Nanobody mutations against a Holdemania helix-turn-helix protein

The target is a DNA-binding helix-turn-helix protein from Holdemania, possibly a single domain of it. The site is mostly helical, with a run of positively charged side chains flanked by polar and hydrophobic ones. The binder is a 116-residue nanobody, numbered sequentially along its chain rather than by an antibody scheme. All structures and effects described here are computed, and none is measured.

Target sequence: MSKEKKDHVDYCLLGQRVRRARMKLNLTQEVLAEKVGVSIPTISHIETGTNKVSLELFVSIANALNVTPDELIMDSVPKLTAFYMKDIREELKDCSPAEYKILTEMLASMKAALRRYPRNNEDE

Starting nanobody: EVKLVESGGGLVQPGGSLRLSCAASGSLSSFNDVGWYRQTPGKQRDLVADISSDGETIYGDSVKGRFTISRDNTKNTVYLQMNSLKPEDTAVYYCYGWRVRDGQYWGQGTQVTVSS

Here is the predicted structure of the unmutated complex.
Amino acid sequence: MSKEKKDHVDYCLLGQRVRRARMKLNLTQEVLAEKVGVSIPTISHIETGTNKVSLELFVSIANALNVTPDELIMDSVPKLTAFYMKDIREELKDCSPAEYKILTEMLASMKAALRRYPRNNEDE
Amino acid sequence: EVKLVESGGGLVQPGGSLRLSCAASGSLSSFNDVGWYRQTPGKQRDLVADISSDGETIYGDSVKGRFTISRDNTKNTVYLQMNSLKPEDTAVYYCYGWRVRDGQYWGQGTQVTVSS
């Protein structure tokens, strides 16, 4: 390998997100380990970030926890981090398609206005 | 080295309220997550409540709507307000802290008994 890269995945943050997703479902590490076919210590080491998770196991964990893979790795993918707003997601989760369309159009309009009129416009 | 010390346990009647406190001897902010588990004899520890460093909370299904977790970083203390207590809430309540690389840190536990 002629090129060496630093870690692209922060396994500590990924592990914390796995742990929190598991706890939100009120699952023990034992139950998660059984669901994905690994030992309990394997789950524990993934959650603390002491071991790297394989791609296959990562997908299995995401499926078992009913979360998207990007929810687990967003801290290591800068474009994803910019899109995750917990409070906004909660506000939109029960919207009808019509409500969602209106809200997204209003958001786009507000964003355009903010880009047209930057802050720090002192007097004159 | 951080130690976690619970207080506020005791005997209370059904429908009553109780507030648990957990004091950290070091910096509470050194934990990614802090919270409470409880254990009844012969059973595994069950999650009661968790609060992250950014304030996100998670509650066990049996306590949602009745219990509230909070943290005060200036006092290095995490609190559990328990309202509408039921006999099924009788357990030893353990404060914990969790952080990446290290895992769980536990207090010694405090007994809560809900009985008429």

At the start, the target's Arg19, Arg20 and Lys24 form salt bridges with acidic residues in the nanobody's CDR1 and CDR2. Beside them, target Met23 touches nanobody Leu47, Asp50 and Ile58, while CDR3 lies across target Cys12, Gln16, Arg19, Glu47 and Thr48. Every mutation is in the nanobody, and each mutant is compared with the parent sequence, the best design up to that point.

The Asn32→Phe mutant is assessed first, and its predicted binding is far weaker than that of the parent sequence. Asn32, in CDR1, only grazes target Gln16. With the aromatic ring in its place, the complex has no reliable pose, so the loss cannot be traced to a particular contact. The parent stays.

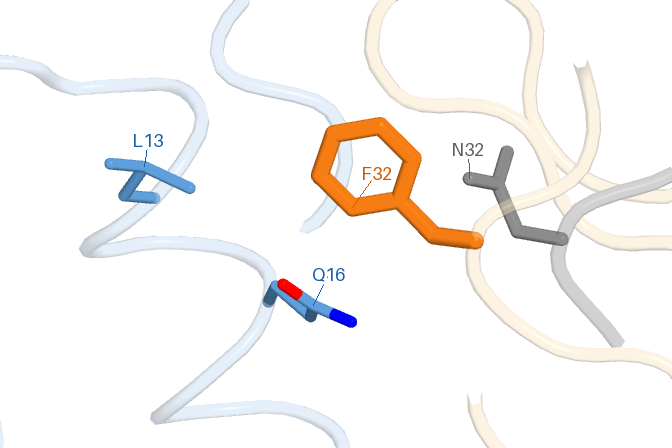
Asn32→Phe beside target Leu13 and Gln16, with the old side chain gray, the new one orange and target residues blue. Only one of the repeated predictions is pictured each time, with dashes for its possible hydrogen bonds; the description keeps to bonds found in a majority of the models.

Given Gln104→Asp, the mutant is expected to surpass the parent sequence in binding. The CDR3 glutamine hardly reaches target Arg19, whereas the aspartate forms a salt bridge with it. Nanobody Val100 also gains contact with target Gln16, while Asp33 loses its hydrogen bond to that residue. Pairing a negative charge with the arginine probably accounts for the gain, and this mutant becomes the parent.

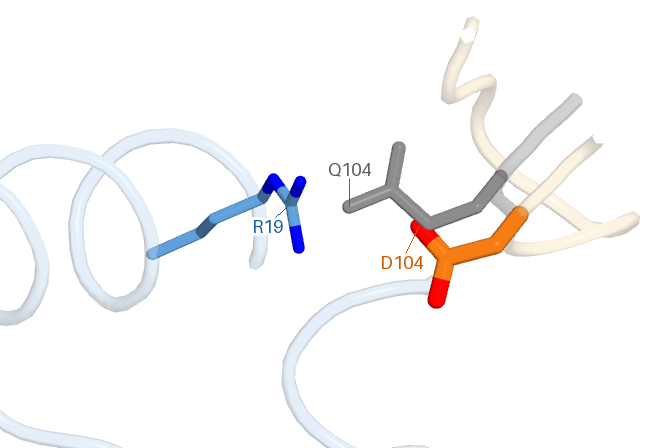
Gln104→Asp with target Arg19.

For Glu56→Asp, the computation gives essentially unaltered binding. Although one methylene shorter, the CDR2 aspartate keeps the salt bridges to target Arg20 and Lys24 and the backbone hydrogen bond to Arg20. Nanobody Val100 slips off target Gln16. Either acid seems to serve here, and the parent is unchanged.

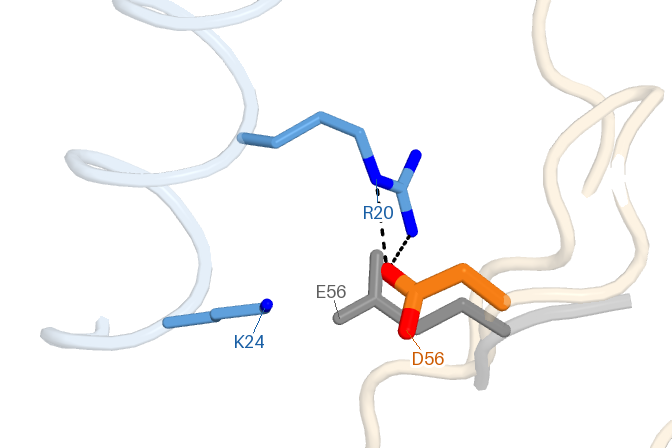
Glu56→Asp with target Arg20 and Lys24.

Next is Trp98→Phe, whose modelled binding is weaker than the parent's. The CDR3 tryptophan spreads over target Gln16, Arg19, Glu47 and Thr48, and the smaller ring no longer reaches Glu47. Elsewhere, nanobody Asp61 loses a hydrogen bond to target Asn26 and Val100 leaves Gln16, although Asp33 regains its bond to Gln16. The broad indole likely covers this patch better, and it stays.

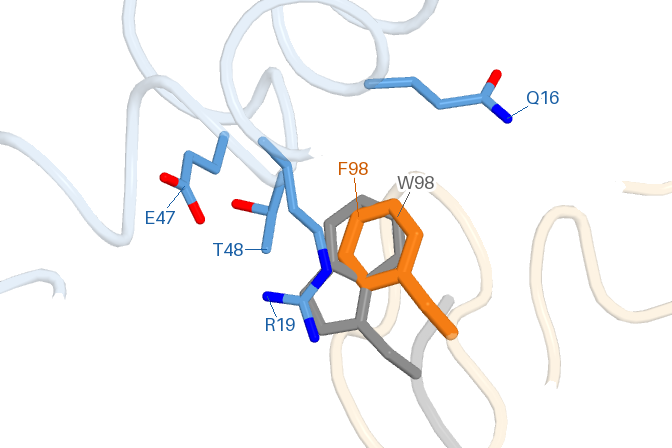
Trp98→Phe with target Gln16, Arg19, Glu47 and Thr48.

With Asn32→Phe/Glu56→Asp/Val100→Thr, the mutant is expected to bind better than the parent sequence. Asn32, which in this parent hydrogen-bonds to target Gln16, gives way to a ring resting against Gln16 and Arg20. Asp56 keeps the glutamate's contacts. Thr100 stays against target Cys12 and uses its hydroxyl to hydrogen-bond with Gln16, which valine could only touch. All three mutations are carried forward, though this comparison cannot divide the credit. Phe32 fared badly alone in the starting sequence, so its effect appears to depend on the rest of the nanobody.

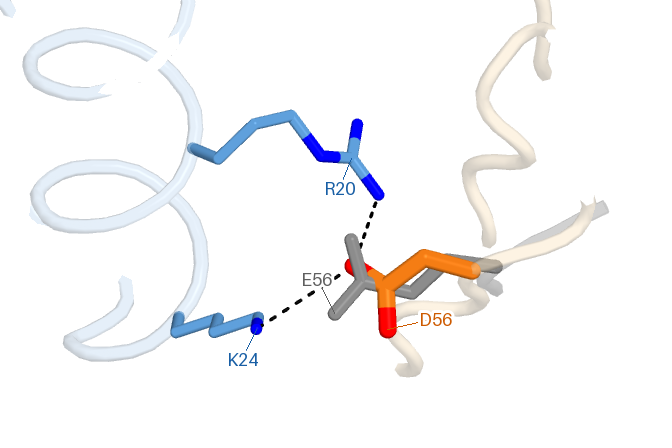
Glu56→Asp, one of this mutant's three mutations, with target Arg20 and Lys24.

The computed result for Thr100→Val is weaker binding. This reversal isolates one of the preceding mutations. Valine has nearly the shape of threonine and touches both target Cys12 and Gln16, but it cannot hydrogen-bond to the glutamine. The hydroxyl therefore seems to contribute, and Thr100 is kept.

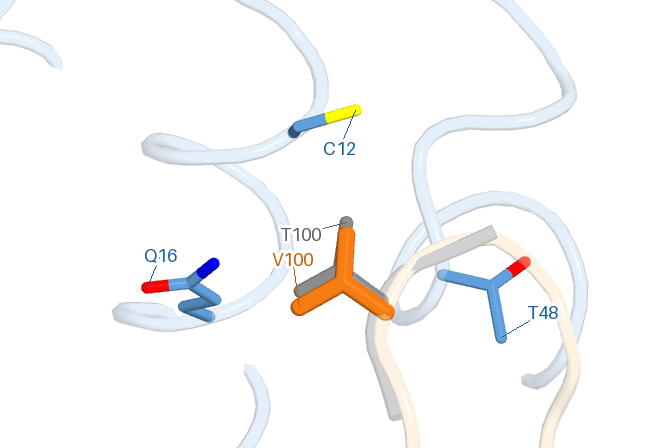
Thr100→Val with target Cys12, Gln16 and Thr48.

When Asp104→Asn is assessed, predicted binding is far weaker than that of the parent sequence. The amide is about the size of the carboxylate but neutral, and the salt bridge to target Arg19 fades to a marginal contact. Nanobody Phe32 also leaves target Arg20 as Asp33 settles against it. With both glutamine and asparagine doing worse than aspartate, charge looks like the deciding property. Asp104 stays.

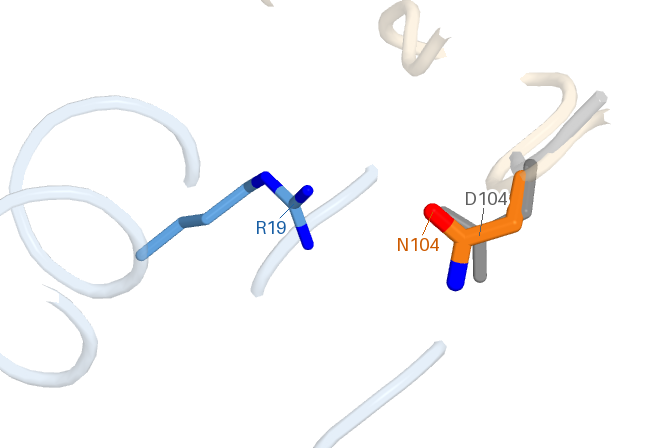
Asp104→Asn with target Arg19.

Given Asp54→Tyr, the mutant is expected to fall short of the parent. This CDR2 aspartate has no stable contact with the target, and tyrosine merely brushes Arg20, so the contacts do not explain the loss. Removing a negative charge near a basic surface may play a part. The mutation is dropped.

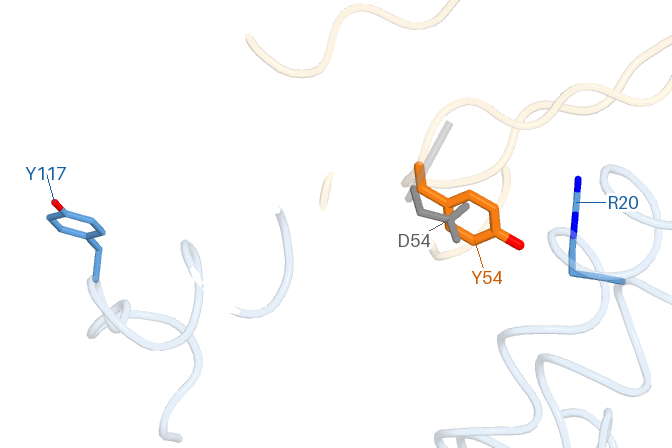
Asp54→Tyr with target Arg20 and Tyr117.

For Asp102→Tyr, the computation gives weaker binding. Both side chains sit at the fringe of the interface in CDR3, scarcely touching target Thr48. The ring finds no new surface to cover, the contacts offer no reason for the decline, and Asp102 remains.

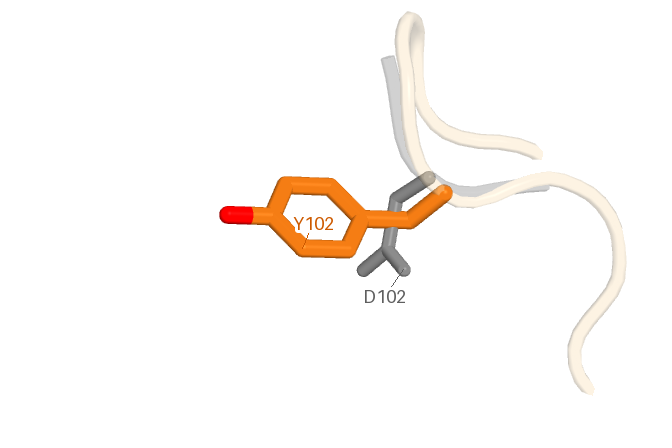
Asp102→Tyr, with no target residue near enough to be drawn.

The next mutant is Tyr96→His/Trp98→Phe/Thr100→Asp, and its modelled binding is weaker than the parent's. His96 hydrogen-bonds to target Arg19, which the tyrosine only skims. Phe98 keeps Arg19, Glu47 and Thr48 but loses Gln16, while Asp100 retains the contact with Cys12 and the hydrogen bond to Gln16. Phe98 is a plausible cause, having been unfavorable alone, but the three effects are not separated. None is kept.

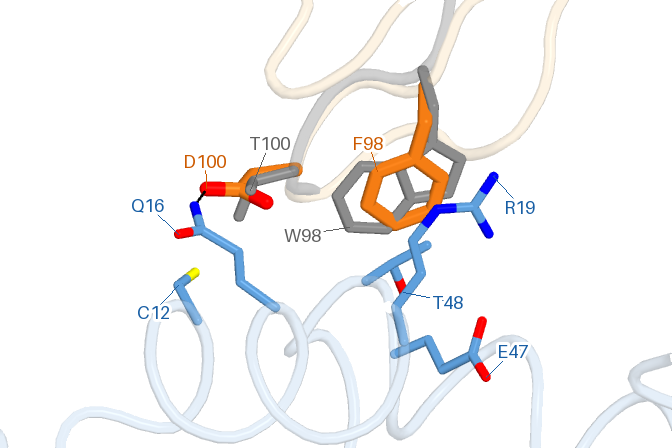
Trp98→Phe and Thr100→Asp with target Cys12, Gln16, Arg19, Glu47 and Thr48.

With Asp33→Leu, binding is expected to fall far below that of the parent sequence. Asp33, in CDR1, forms salt bridges with both target Arg19 and Arg20. Leucine can pair with neither, and no dependable pose emerges. This suggests that the carboxylate anchors the interface, and it is retained.

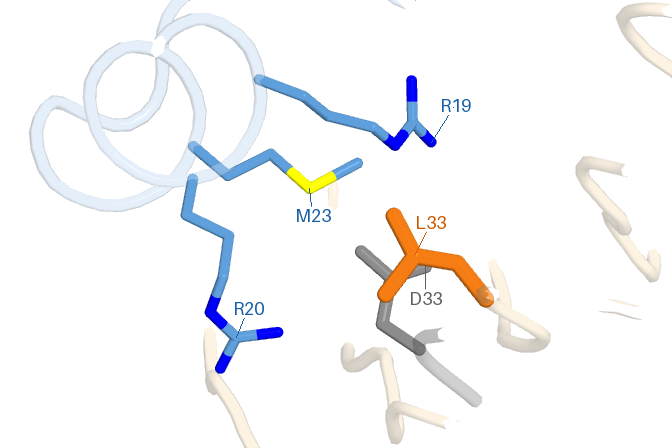
Asp33→Leu with target Arg19, Arg20 and Met23.

Computed binding for Arg101→Asn is weaker. The backbone hydrogen bond between this CDR3 residue and target Thr48 survives, since it needs no particular side chain. The shorter asparagine, however, loses the contact with target Cys12. The arginine's reach may be what counts, and the parent keeps it.

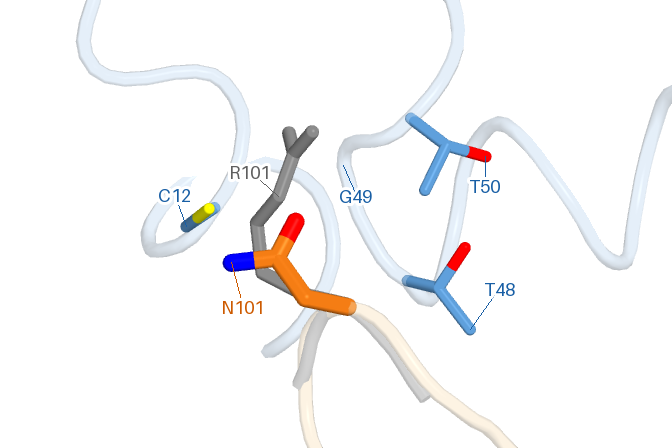
Arg101→Asn with target Cys12, Thr48, Gly49 and Thr50.

Assessed next is Tyr96→Asp, with predicted binding stronger than that of the parent sequence. The CDR3 tyrosine makes only glancing contact with target Arg19 and Met23. Aspartate forms a salt bridge with Arg19, joining nanobody Asp33 and Asp104 around it. A guanidinium group can engage carboxylates on several sides, which probably explains why another acid helps. This mutant becomes the parent.

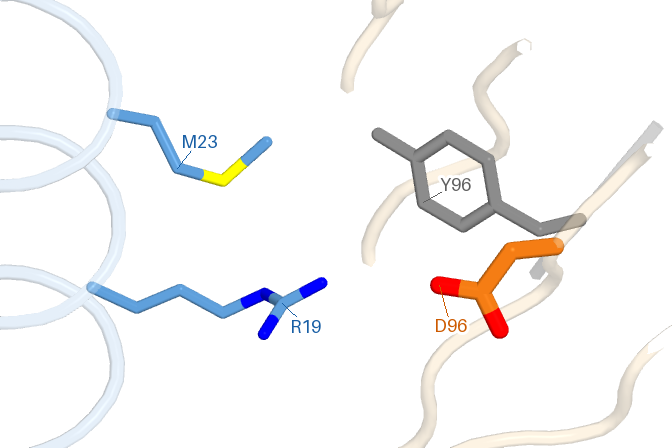
Tyr96→Asp with target Arg19 and Met23.

Given Asp33→Gly/Trp98→Tyr/Asp102→Ser, the mutant is expected to fall well short of the parent. Gly33 has no side chain to pair with target Arg19 and Arg20 and makes no lasting contact. Tyr98 hydrogen-bonds to the backbone of target Glu47 and Thr48 and still lies against Arg19 and Thr48, but it leaves Gln16. Ser102 is as peripheral as the aspartate. The missing Asp33 is the likeliest cause, though it is not isolated here, and the parent stands.

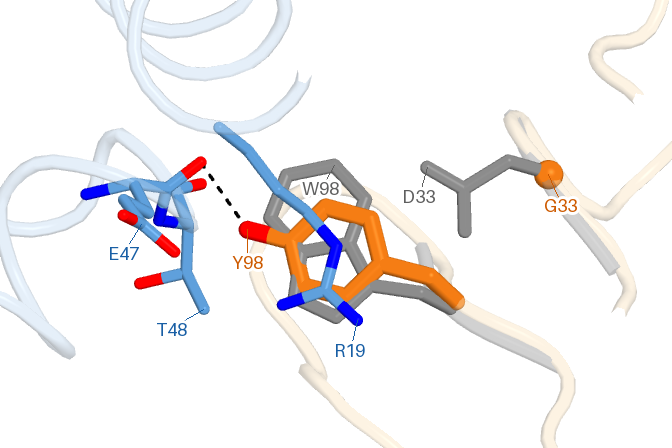
Trp98→Tyr and Asp33→Gly with target Arg19, Glu47 and Thr48, the parent overlaid on the mutant's pose.

For Asp33→Ile/Asp50→Val/Arg101→Lys, the computation gives much weaker binding. Hydrophobic side chains replace two acids that pair with target Arg20, one of which, Asp33, also engages Arg19. No trustworthy pose is found, so the conservative change to lysine cannot be judged. Leaving the arginines short of partners is a likely explanation, and all three mutations are discarded.

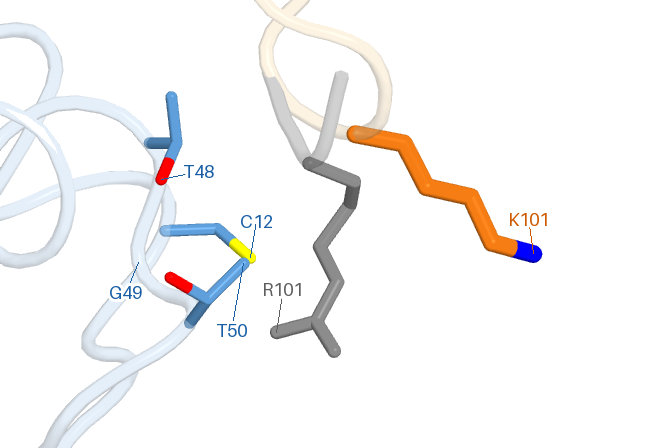
Arg101→Lys with target Cys12, Thr48, Gly49 and Thr50, the mutant overlaid on the parent's pose.

In the Gly103→Lys mutant, modelled binding is weaker than the parent's. The CDR3 glycine lies just within reach of target Thr48, and lysine finds no steady partner. Nanobody Thr100 meanwhile trades its hydrogen bond to target Gln16 for simple contact. The larger, positive residue may shift the loop or suit the basic site poorly. Gly103 stays.

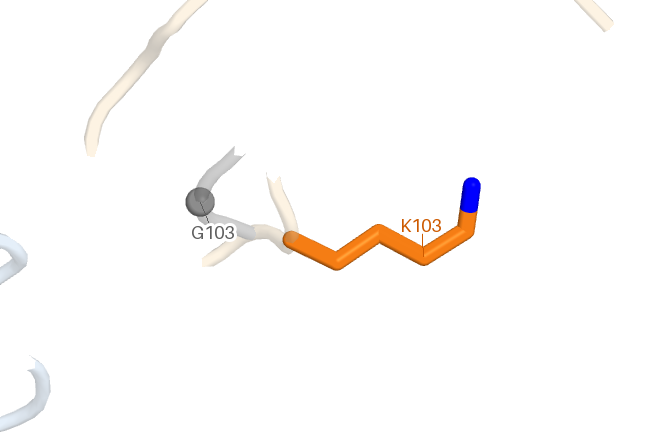
Gly103→Lys, with the parent overlaid on the mutant's pose and no target residue near enough to be drawn.

With Phe32→Leu/Asp33→Asn/Asp96→Leu, the mutant is expected to bind far less well than the parent sequence. Leu32 keeps target Gln16 but loses Arg20. Asn33 offers only a hydrogen bond to Arg19 in place of the salt bridges, and Leu96 hardly meets Arg19. Nanobody Thr100 also leaves Cys12 and its bond to Gln16, bonding instead to the backbone of target Thr48. The lost charge pairs probably dominate, although the individual effects are unresolved. The parent is retained.

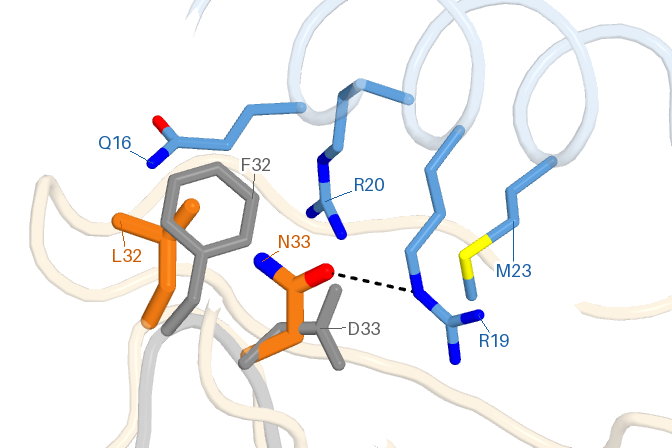
Asp33→Asn and Phe32→Leu with target Gln16, Arg19, Arg20 and Met23.

The computed result for Thr57→Asp/Ile58→Gln/Thr100→Ser is much weaker binding. Asp57, like the threonine, only brushes target Arg20, so this added acid forms no salt bridge. Gln58 touches Arg20 and hydrogen-bonds to its backbone, but gives up isoleucine's contacts with Met23 and Lys24. Ser100 stays on Cys12 and bonds to the Thr48 backbone instead of Gln16. Nanobody Asp33 gains contact with Gln16 and Arg20, but Phe32 leaves Arg20, Asp50 leaves Met23, and Asp56 loses its salt bridge to Lys24. CDR2 appears to loosen its hold, though no single mutation can be blamed. None is carried forward.

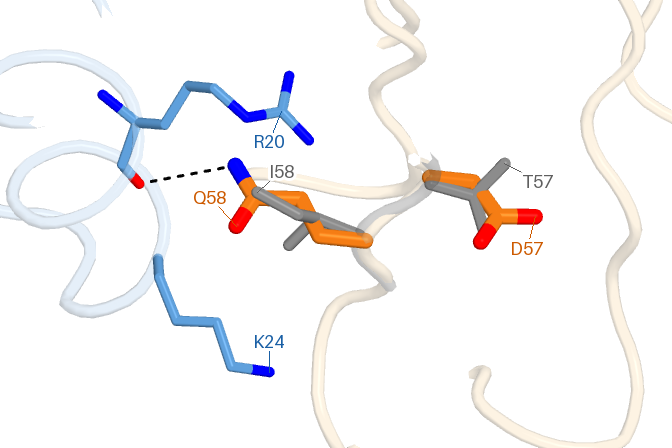
Ile58→Gln and Thr57→Asp with target Arg20 and Lys24, the parent overlaid on the mutant's pose.

For the Thr100→Ile mutant, predicted binding is weaker than that of the parent sequence. Like valine, isoleucine rests against target Cys12 and Gln16 without forming the hydrogen bond. Extra hydrophobic bulk apparently does not make up for the hydroxyl, and Thr100 stays.

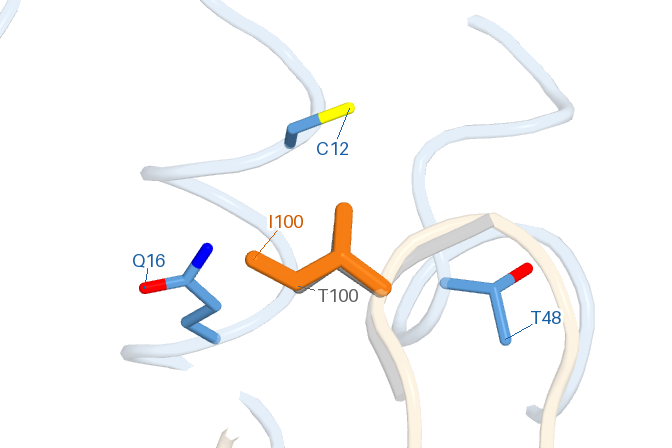
Thr100→Ile with target Cys12, Gln16 and Thr48.

The best design overall carries Asn32→Phe/Glu56→Asp/Tyr96→Asp/Val100→Thr/Gln104→Asp. It is predicted to bind far better than the starting nanobody, and its interface is modelled with confidence.

Final nanobody: EVKLVESGGGLVQPGGSLRLSCAASGSLSSFFDVGWYRQTPGKQRDLVADISSDGDTIYGDSVKGRFTISRDNTKNTVYLQMNSLKPEDTAVYYCDGWRTRDGDYWGQGTQVTVSS

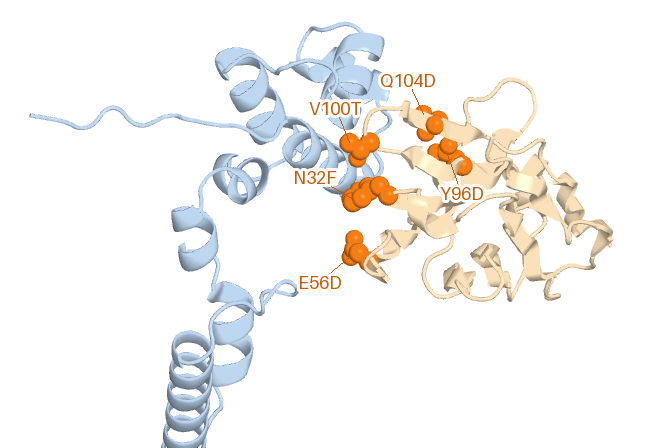
The whole final complex, with the target pale blue, the nanobody pale orange and the side chains that differ from the start as orange spheres.

Above all, the predictions favor carboxylates placed within reach of the target's basic residues. Nanobody Asp33 spans target Arg19 and Arg20, Asp96 and Asp104 add to the pairing with Arg19, and Asp50 meets Arg20. Position 56 takes either aspartate or glutamate for Arg20 and Lys24.

Around these charges, the modelled interface favors nanobody tryptophan at 98 across target Gln16, Arg19, Glu47 and Thr48, threonine at 100 to touch Cys12 and hydrogen-bond with Gln16, and the long Arg101 against Cys12. Nanobody Leu47 and Ile58 provide hydrophobic cover for target Met23, and Phe32 fits against Gln16 and Arg20, though its own contribution is uncertain.

The predictions argue against neutral replacements for the paired acids, even similarly sized amides, as well as a smaller ring at 98 or a purely hydrophobic residue at 100. They also disfavor the bulky side chains tried at nanobody positions 54, 102 and 103, which find little or nothing to contact.